# Side-chain swaps in a nanobody against Bacteroidota ClpS

The nanobody (VHH) covered a helical face and an adjoining loop of ClpS, the ATP-dependent Clp protease adaptor from Bacteroidota. This surface mixed aromatic and aliphatic side chains with acidic ones. All structures and outcomes described here were computed, and none was measured.

Target sequence: MQKNAGAINQRELPELASKSLDPSGTERQLILFNDEVNTFDFIIDSLIRVCSHTFEQAEQCTLIAHYKGKCVIKTGSDTEVQQCADALTRLKISVEVN

Starting nanobody: ELQLVESGGGLVQAGGSLTVSCAASGFASSIRIWGWSRQAPGKERELVAAILSPGFANYADTVKGRFTISRDNAKNTLYLQMNSLKPEDTAMYYCAAMERLARVIRDSDFDYWGQGTQVTVSG

Here is the predicted structure of the unmutated complex.
Amino acid sequence: MQKNAGAINQRELPELASKSLDPSGTERQLILFNDEVNTFDFIIDSLIRVCSHTFEQAEQCTLIAHYKGKCVIKTGSDTEVQQCADALTRLKISVEVN
Amino acid sequence: ELQLVESGGGLVQAGGSLTVSCAASGFASSIRIWGWSRQAPGKERELVAAILSPGFANYADTVKGRFTISRDNAKNTLYLQMNSLKPEDTAMYYCAAMERLARVIRDSDFDYWGQGTQVTVSG
Repeated sequence: MQKNAGAINQRELPELASKSLDPSGTERQLILFNDEVNTFDFIIDSLIRVCSHTFEQAEQCTLIAHYKGKCVIKTGSDTEVQQCADALTRLKISVEVN
Repeated sequence: ELQLVESGGGLVQAGGSLTVSCAASGFASSIRIWGWSRQAPGKERELVAAILSPGFANYADTVKGRFTISRDNAKNTLYLQMNSLKPEDTAMYYCAAMERLARVIRDSDFDYWGQGTQVTVSG
């Protein structure tokens, strides 16, 4: 019986339940997490350069991550999302791929 | 050039409420952080509240739960609703704006300032 995975599954299940049932099923999400080290402008500029955000999109995502803890910043194919994730990780920005 | 003009200050009794306003003219769309600072006689100016585009707000601990900051983009006006006022809220209230975001919002980081509106809480 898996007991430690229960807490992780509880958090994962609410996120999955809130997603629309996308017919592709292969769509990946890049999630930005709040961090207290990087400036907002550094994160915003990084999202624009690395993830092709508009300024307004990058600003919104950065503030949502700060105030709500996390923000989905990109969706797409595994390759597209992972390339962006790797680049942001090299910049020491806290992200995960789901 | 961005200009800020406060209004709505006055005398109010302790426990009462007051709203102060700040009208922006010139180039209000460039404001990234818009806020209120206050200065009591003989004290340093302190940041009271700030609102970030698009509407995330921060408050000093001394005013949380009593003060509400809001902005009306159609009127280019910032508001501070002050409830449950105390004599220690007596101060000149200054509207302030900056054209950049900051993770830590400090009074010294604001670029544009109004002339202030006096709020006096008696009782």

Residues were numbered sequentially along each chain, without an antibody numbering scheme. In the starting model, CDR1 lay against target F55 and E59, CDR2 followed the target helix from Q60 to Y67, and CDR3 reached target F40 and the loop preceding it. Each variant was made from, and compared with, the best design so far.

## 1. S53T

The CDR2 swap S53T left predicted affinity about the same. The serine had only grazed target E59 and L63, so there may have been little to gain or lose from threonine, which keeps the hydroxyl and adds a methyl group. The variant could not be placed reliably, and serine was retained.

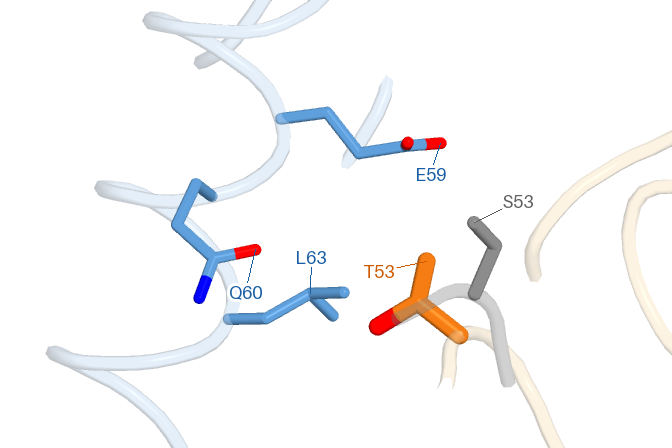
S53T near target E59, Q60 and L63, with the old side chain in gray, the new one in orange and target residues in blue. Throughout, dashed lines are the polar contacts of just the one model drawn; the description keeps to bonds found in a majority of the models.

## 2. F56L

With F56L in CDR2, the nanobody was predicted to bind worse. The phenylalanine had rested against target L63, I64 and Y67, a hydrophobic patch on the helix. Leucine is also nonpolar but lacks the broad, flat ring and probably covered the patch less well, although its pose was uncertain. F56 stayed.

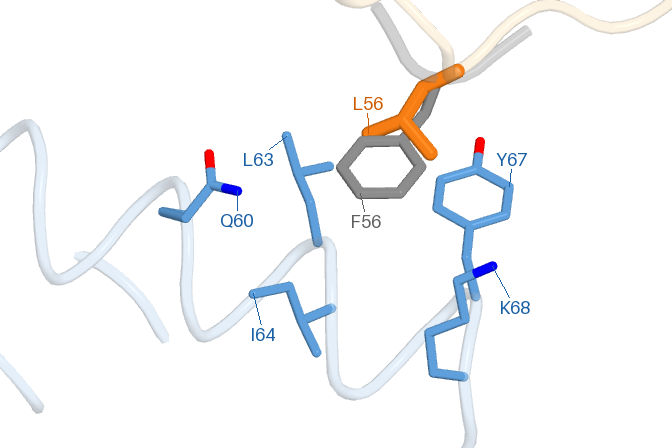
F56L beside target Q60, L63, I64, Y67 and K68.

## 3. R103L

The calculation disfavored R103L in CDR3. The arginine had hydrogen-bonded to target N34 and H66 and to the backbone of D35 and N38, while lying against E36 and F40 and forming a salt bridge with E36. No dependable pose emerged for leucine, whose side chain can supply neither charge nor hydrogen bonds. Arginine was kept.

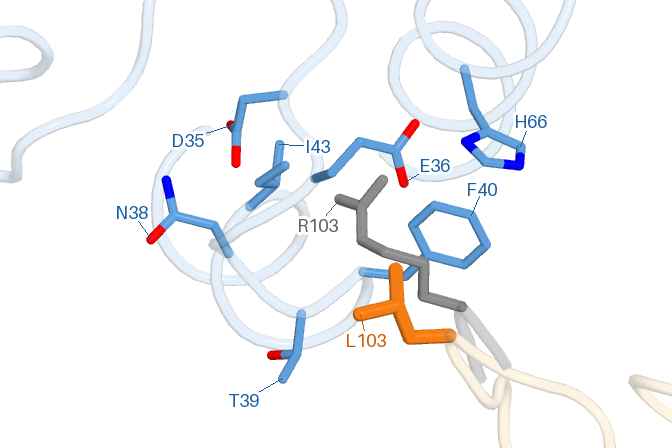
R103L laid onto the earlier design's pose, with target D35, E36, N38, F40 and H66.

## 4. P54I

P54I, in CDR2, made no appreciable difference to predicted binding. Proline had touched target Q60; isoleucine reached both Q60 and L63, and binder L52 came into contact with target Y67. The added nonpolar contact brought no clear benefit, perhaps because it was offset by losing proline's restraint on the loop. The swap was not carried forward.

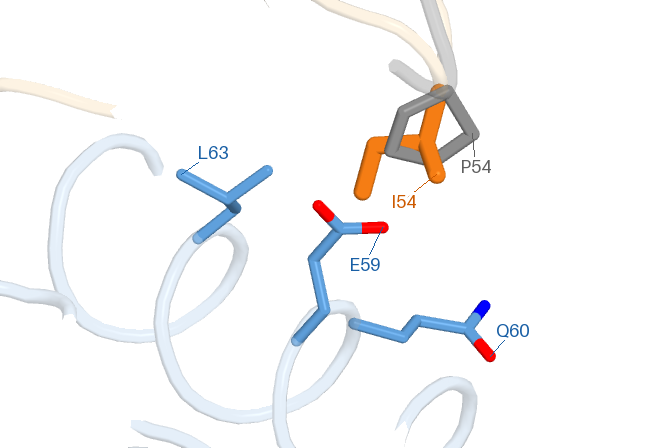
P54I next to target E59, Q60 and L63.

## 5. L101I

The CDR3 swap L101I gave a predicted loss. Leucine had packed against target F40 and E59, whereas the variant's contacts could not be assigned. Isoleucine is the same size but branches closer to the backbone, which suggested that shape mattered here as well as hydrophobicity. L101 remained.

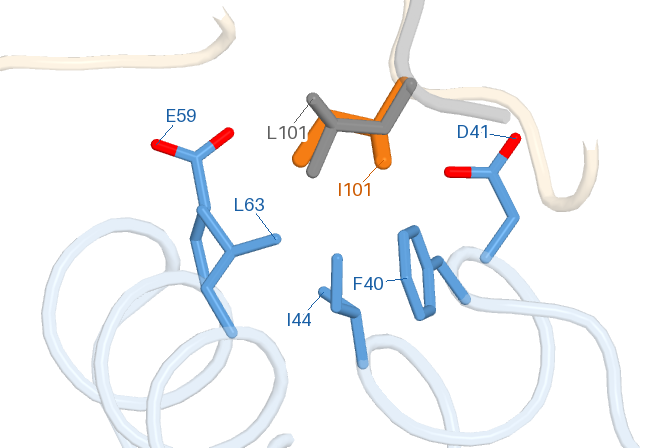
L101I superimposed on the earlier pose, near target F40, D41, I44, E59 and L63.

## 6. N58E

Predicted affinity increased greatly with N58E in CDR2. Asparagine had hydrogen-bonded to target Y67; glutamate kept that bond and also lay against the tyrosine. Its longer side chain and carboxylate, a good acceptor for a phenolic hydroxyl, plausibly suited Y67 better. The gain came even though binder P54 lost its packing with target Q60, and binder L101 with target E59. This variant became the best design so far.

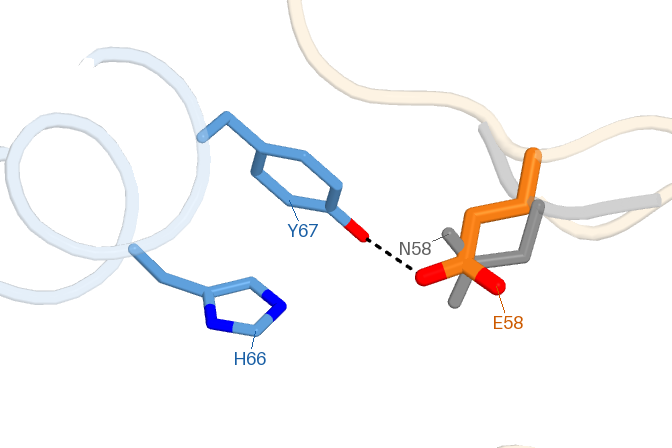
N58E alongside target H66 and Y67.

## 7. F56L

Repeated in the design carrying N58E, F56L caused a large predicted loss. The ring had again covered target L63, I64 and Y67, and the leucine variant again lacked a trustworthy pose. Glutamate at nearby binder position 58 apparently did not make the aromatic packing dispensable, and F56 was kept.

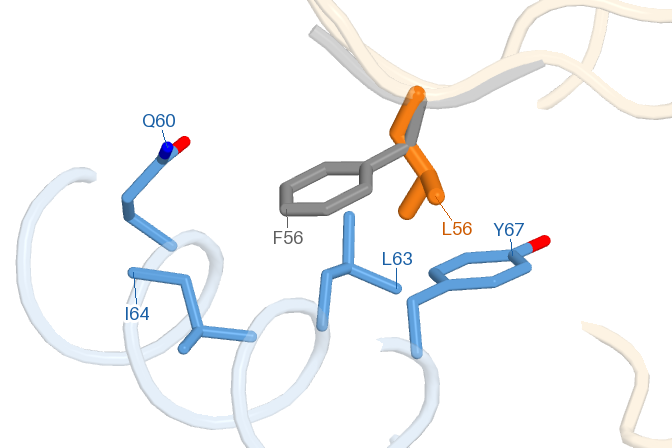
F56L laid onto the earlier pose, facing target Q60, L63, I64 and Y67.

## 8. R32Y

The modelled interface deteriorated sharply with R32Y in CDR1. In the best design so far, the arginine formed salt bridges with target D41 and E59 and leaned on F55. Tyrosine could in principle pack with an aromatic neighbor, but it offers no positive charge to the carboxylates, a likely reason for the loss. Its placement was unresolved, and the swap was dropped.

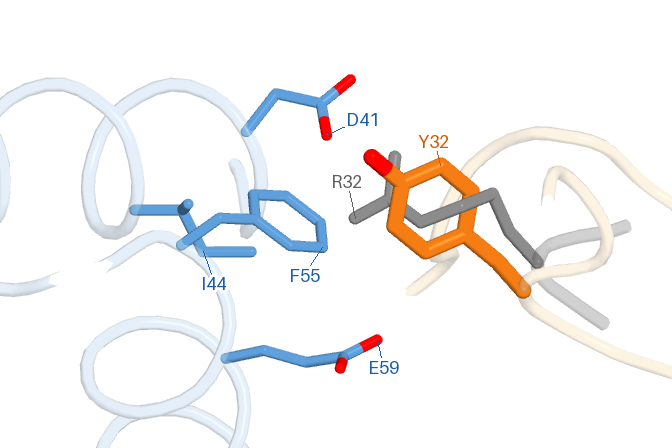
R32Y among target D41, I44, F55 and E59.

## 9. E58I

E58I in CDR2 was strongly disfavored by the calculation. Glutamate had provided both a hydrogen bond and packing to target Y67; isoleucine, which could not be positioned with confidence, could at most offer packing. Together with the asparagine result, this pointed to a need for both reach and a polar tip. E58 was retained.

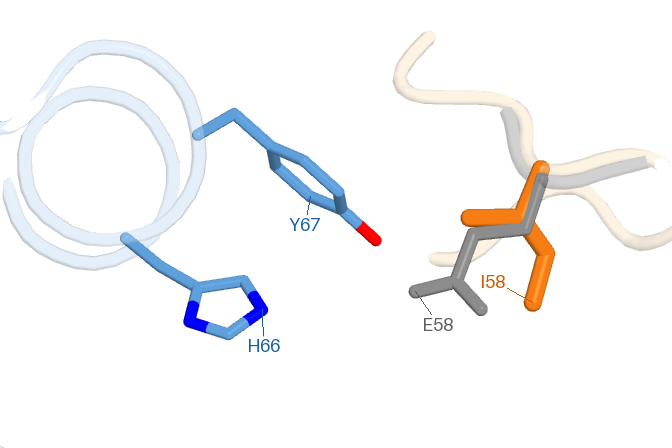
E58I overlaid on the earlier pose, with target H66 and Y67.

## 10. R103F

The CDR3 variant R103F was predicted to bind far worse. Arginine had donated hydrogen bonds to target N34 and the backbone of D35 and N38, and had packed against E36 and F40. A phenyl ring might suit target F40 but cannot satisfy the loop's carbonyl groups, which probably mattered more. The variant had no reliable pose and was set aside.

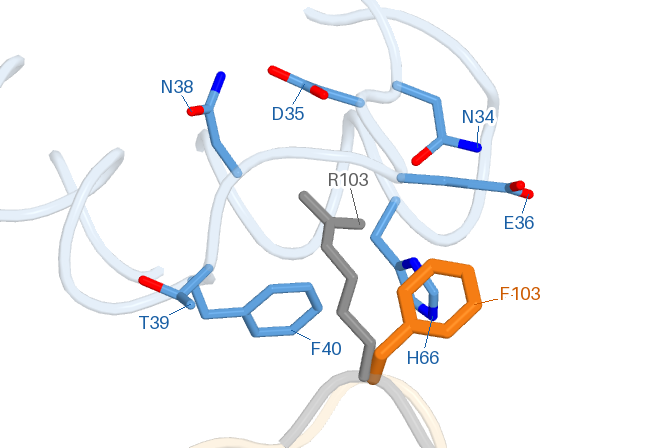
R103F with target N34, D35, E36, N38, F40 and H66.

## 11. L101N

Predicted affinity decreased steeply with L101N in CDR3. Leucine had sat against target F40, and asparagine, although similarly branched, would present a polar amide to that ring. The new contacts were uncertain, but this result and L101I together suggested that both the shape and the nonpolar character of leucine counted. It stayed in place.

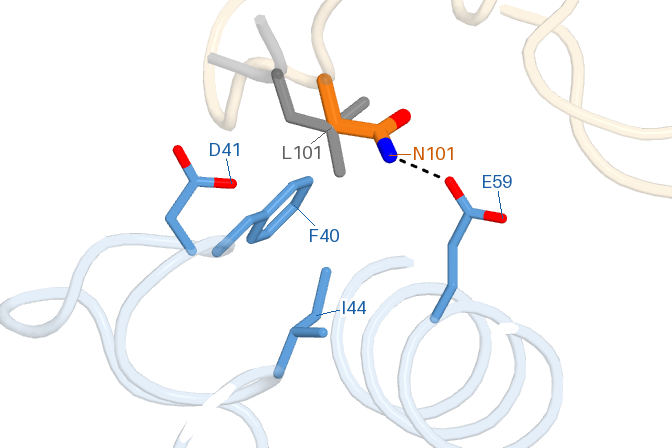
L101N near target F40, D41, I44 and E59.

## 12. A102P

The CDR3 swap A102P gave a predicted gain. Alanine and proline alike only brushed target F40, while the pose shifted and binder R103 lost its hydrogen bond to target N34. The contacts therefore did not explain the result, though proline may have steadied the backbone between binder L101 and R103. A102P joined N58E in the best design so far.

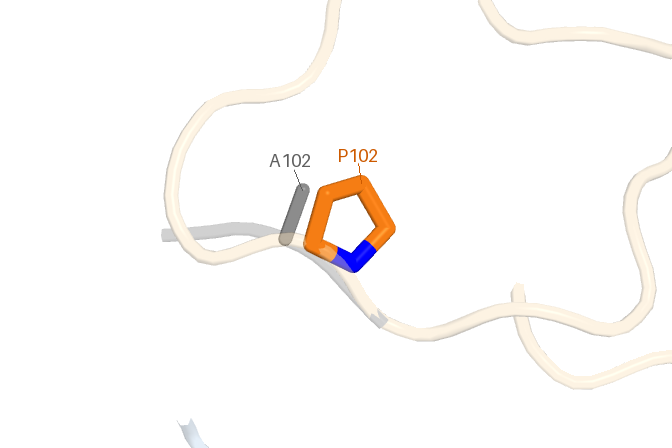
A102P, with no target residue close enough to be drawn.

## 13. L52P

With L52P in CDR2, the modelled interface improved. Leucine had contacted target L63, whereas proline met Y67 in a shifted pose. Binder F56 gained packing with target K68, and binder R103 gave up a salt bridge it had made with target E36 in the preceding design. The compact, rigid proline may have seated CDR2 better along the helix. L52P was carried forward with N58E and A102P.

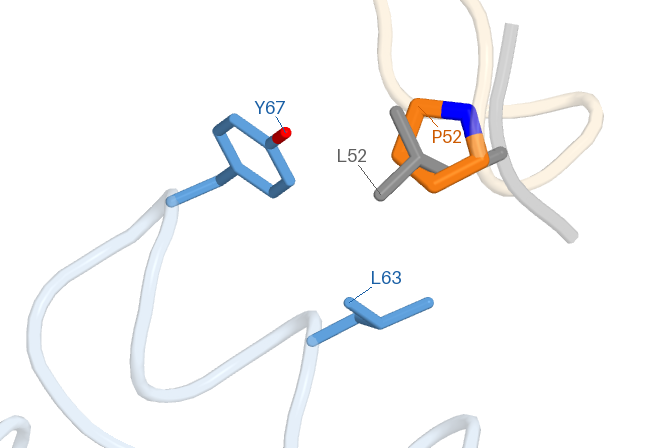
L52P beside target L63 and Y67.

## 14. R32Y

Applied to the L52P+N58E+A102P design, R32Y lowered predicted affinity greatly. The arginine no longer packed against target F55 but still paired with D41 and E59, which strengthened the inference that charge was its main contribution. The tyrosine variant again found no convincing placement, and R32 was kept.

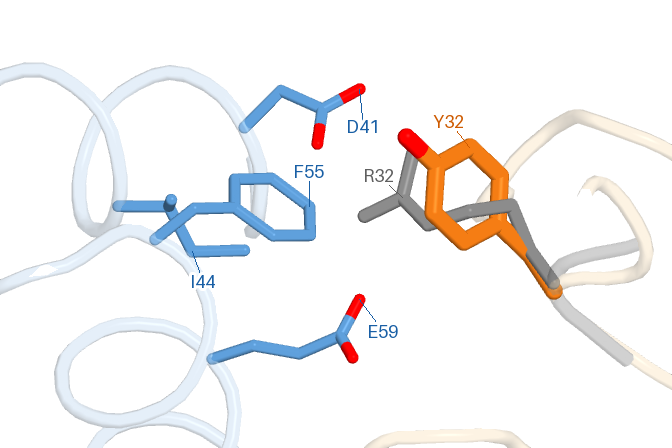
R32Y laid onto the earlier pose, with target D41, I44, F55 and E59.

## 15. R103Y

R103Y in CDR3 produced a large predicted loss. Tyrosine preserved the packing against target E36 and F40, added contact with H66 and hydrogen-bonded to N34. It did not reproduce arginine's hydrogen bonds to the target backbone at D35 and N38. The new contacts seemingly could not make up for those bonds or for the positive charge, and the swap was not adopted.

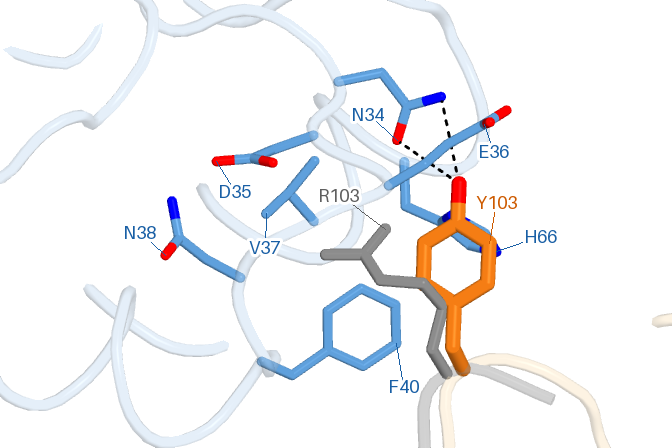
R103Y among target N34, D35, E36, N38, F40 and H66.

## 16. R103D

The calculation heavily disfavored R103D. Where arginine had reached the backbone carbonyls of target D35 and N38, aspartate offered a short side chain with no donor. Its negative charge may also have been repelled by target D35 and E36, although the pose was too uncertain to show this. Arginine remained.

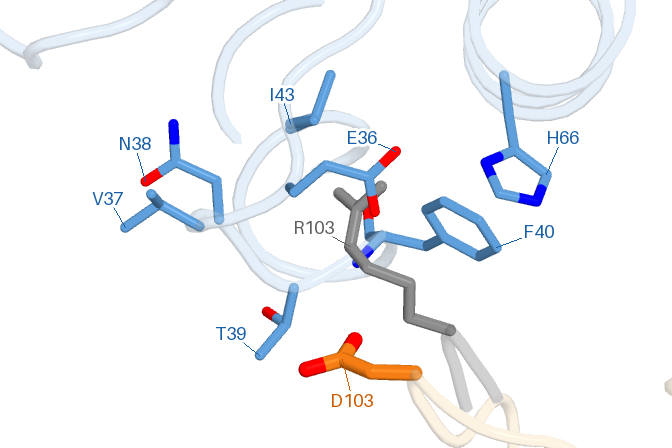
R103D superimposed on the earlier pose, near target E36, N38, F40 and H66.

## 17. R103K

With R103K, the nanobody was predicted to bind worse. Lysine kept the hydrogen bonds to the target backbone at D35 and N38 and the contact with F40, but packed against T39 instead of E36. The loss was milder than for tyrosine or aspartate in the same design, consistent with a preference for a cationic donor. Arginine, whose flat guanidinium group probably fitted the loop better, was retained.

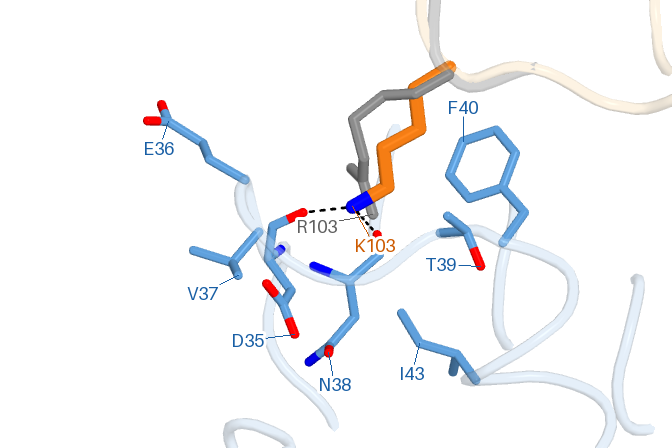
R103K next to target D35, E36, N38, T39 and F40.

## 18. A57P

The CDR2 swap A57P made the modelled interface deteriorate severely. Neither residue made steady contact with the target, yet binder P52 lost its packing with target Y67, and binder F56 with target K68. Proline restricts the backbone and removes an amide hydrogen, so it may have distorted the segment carrying binder F56 and E58. Alanine was kept.

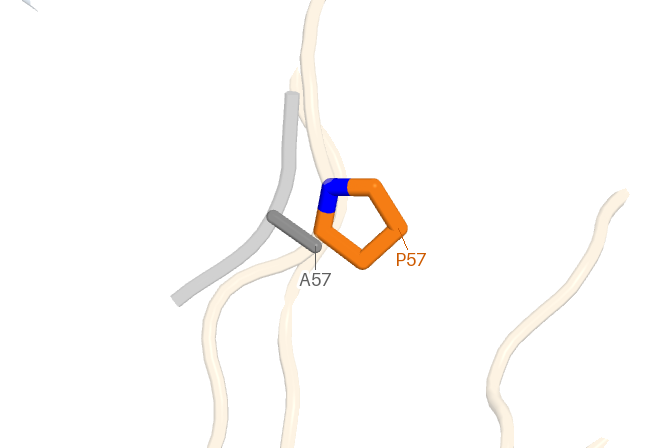
A57P, with no target residue near enough to be shown.

## Final design and the target's preferences

The best design overall was L52P+N58E+A102P. It was predicted to bind far better than the starting nanobody, and its interface was modelled with confidence.

Final nanobody: ELQLVESGGGLVQAGGSLTVSCAASGFASSIRIWGWSRQAPGKERELVAAIPSPGFAEYADTVKGRFTISRDNAKNTLYLQMNSLKPEDTAMYYCAAMERLPRVIRDSDFDYWGQGTQVTVSG

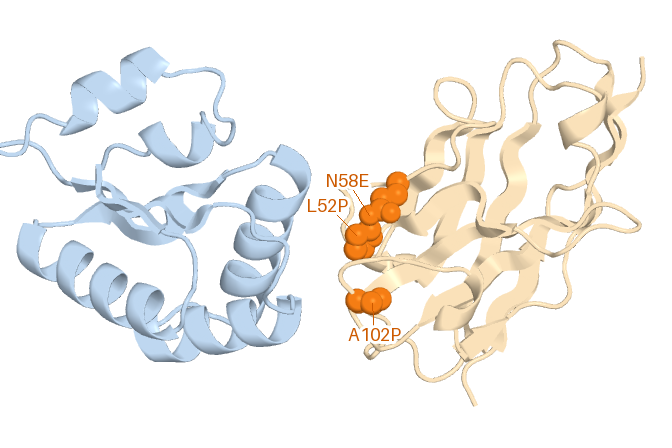
The whole final complex, with the target in pale blue, the binder in pale orange and the side chains that differ from the start as orange spheres.

The predictions favored a binder that met the acidic parts of this surface with arginine. Binder R32 paired with target D41 and E59, while binder R103 hydrogen-bonded to the target backbone at D35 and N38 and rested against E36 and F40. The nonpolar parts were best served by an aromatic ring at binder position 56, spanning target L63, I64, Y67 and K68, and by leucine at binder position 101, against target F40. Target Y67 was best matched by glutamate at binder position 58, which combined packing with a hydrogen bond and gave the largest predicted gain.

Proline was favored at binder positions 52 and 102, possibly for shaping the loops, but strongly disfavored at 57. The swaps tried at binder positions 53 and 54 made little difference. On the binder, the calculations argued against tyrosine at 32, leucine at 56, isoleucine at 58, isoleucine or asparagine at 101, and every replacement tried for R103, even lysine.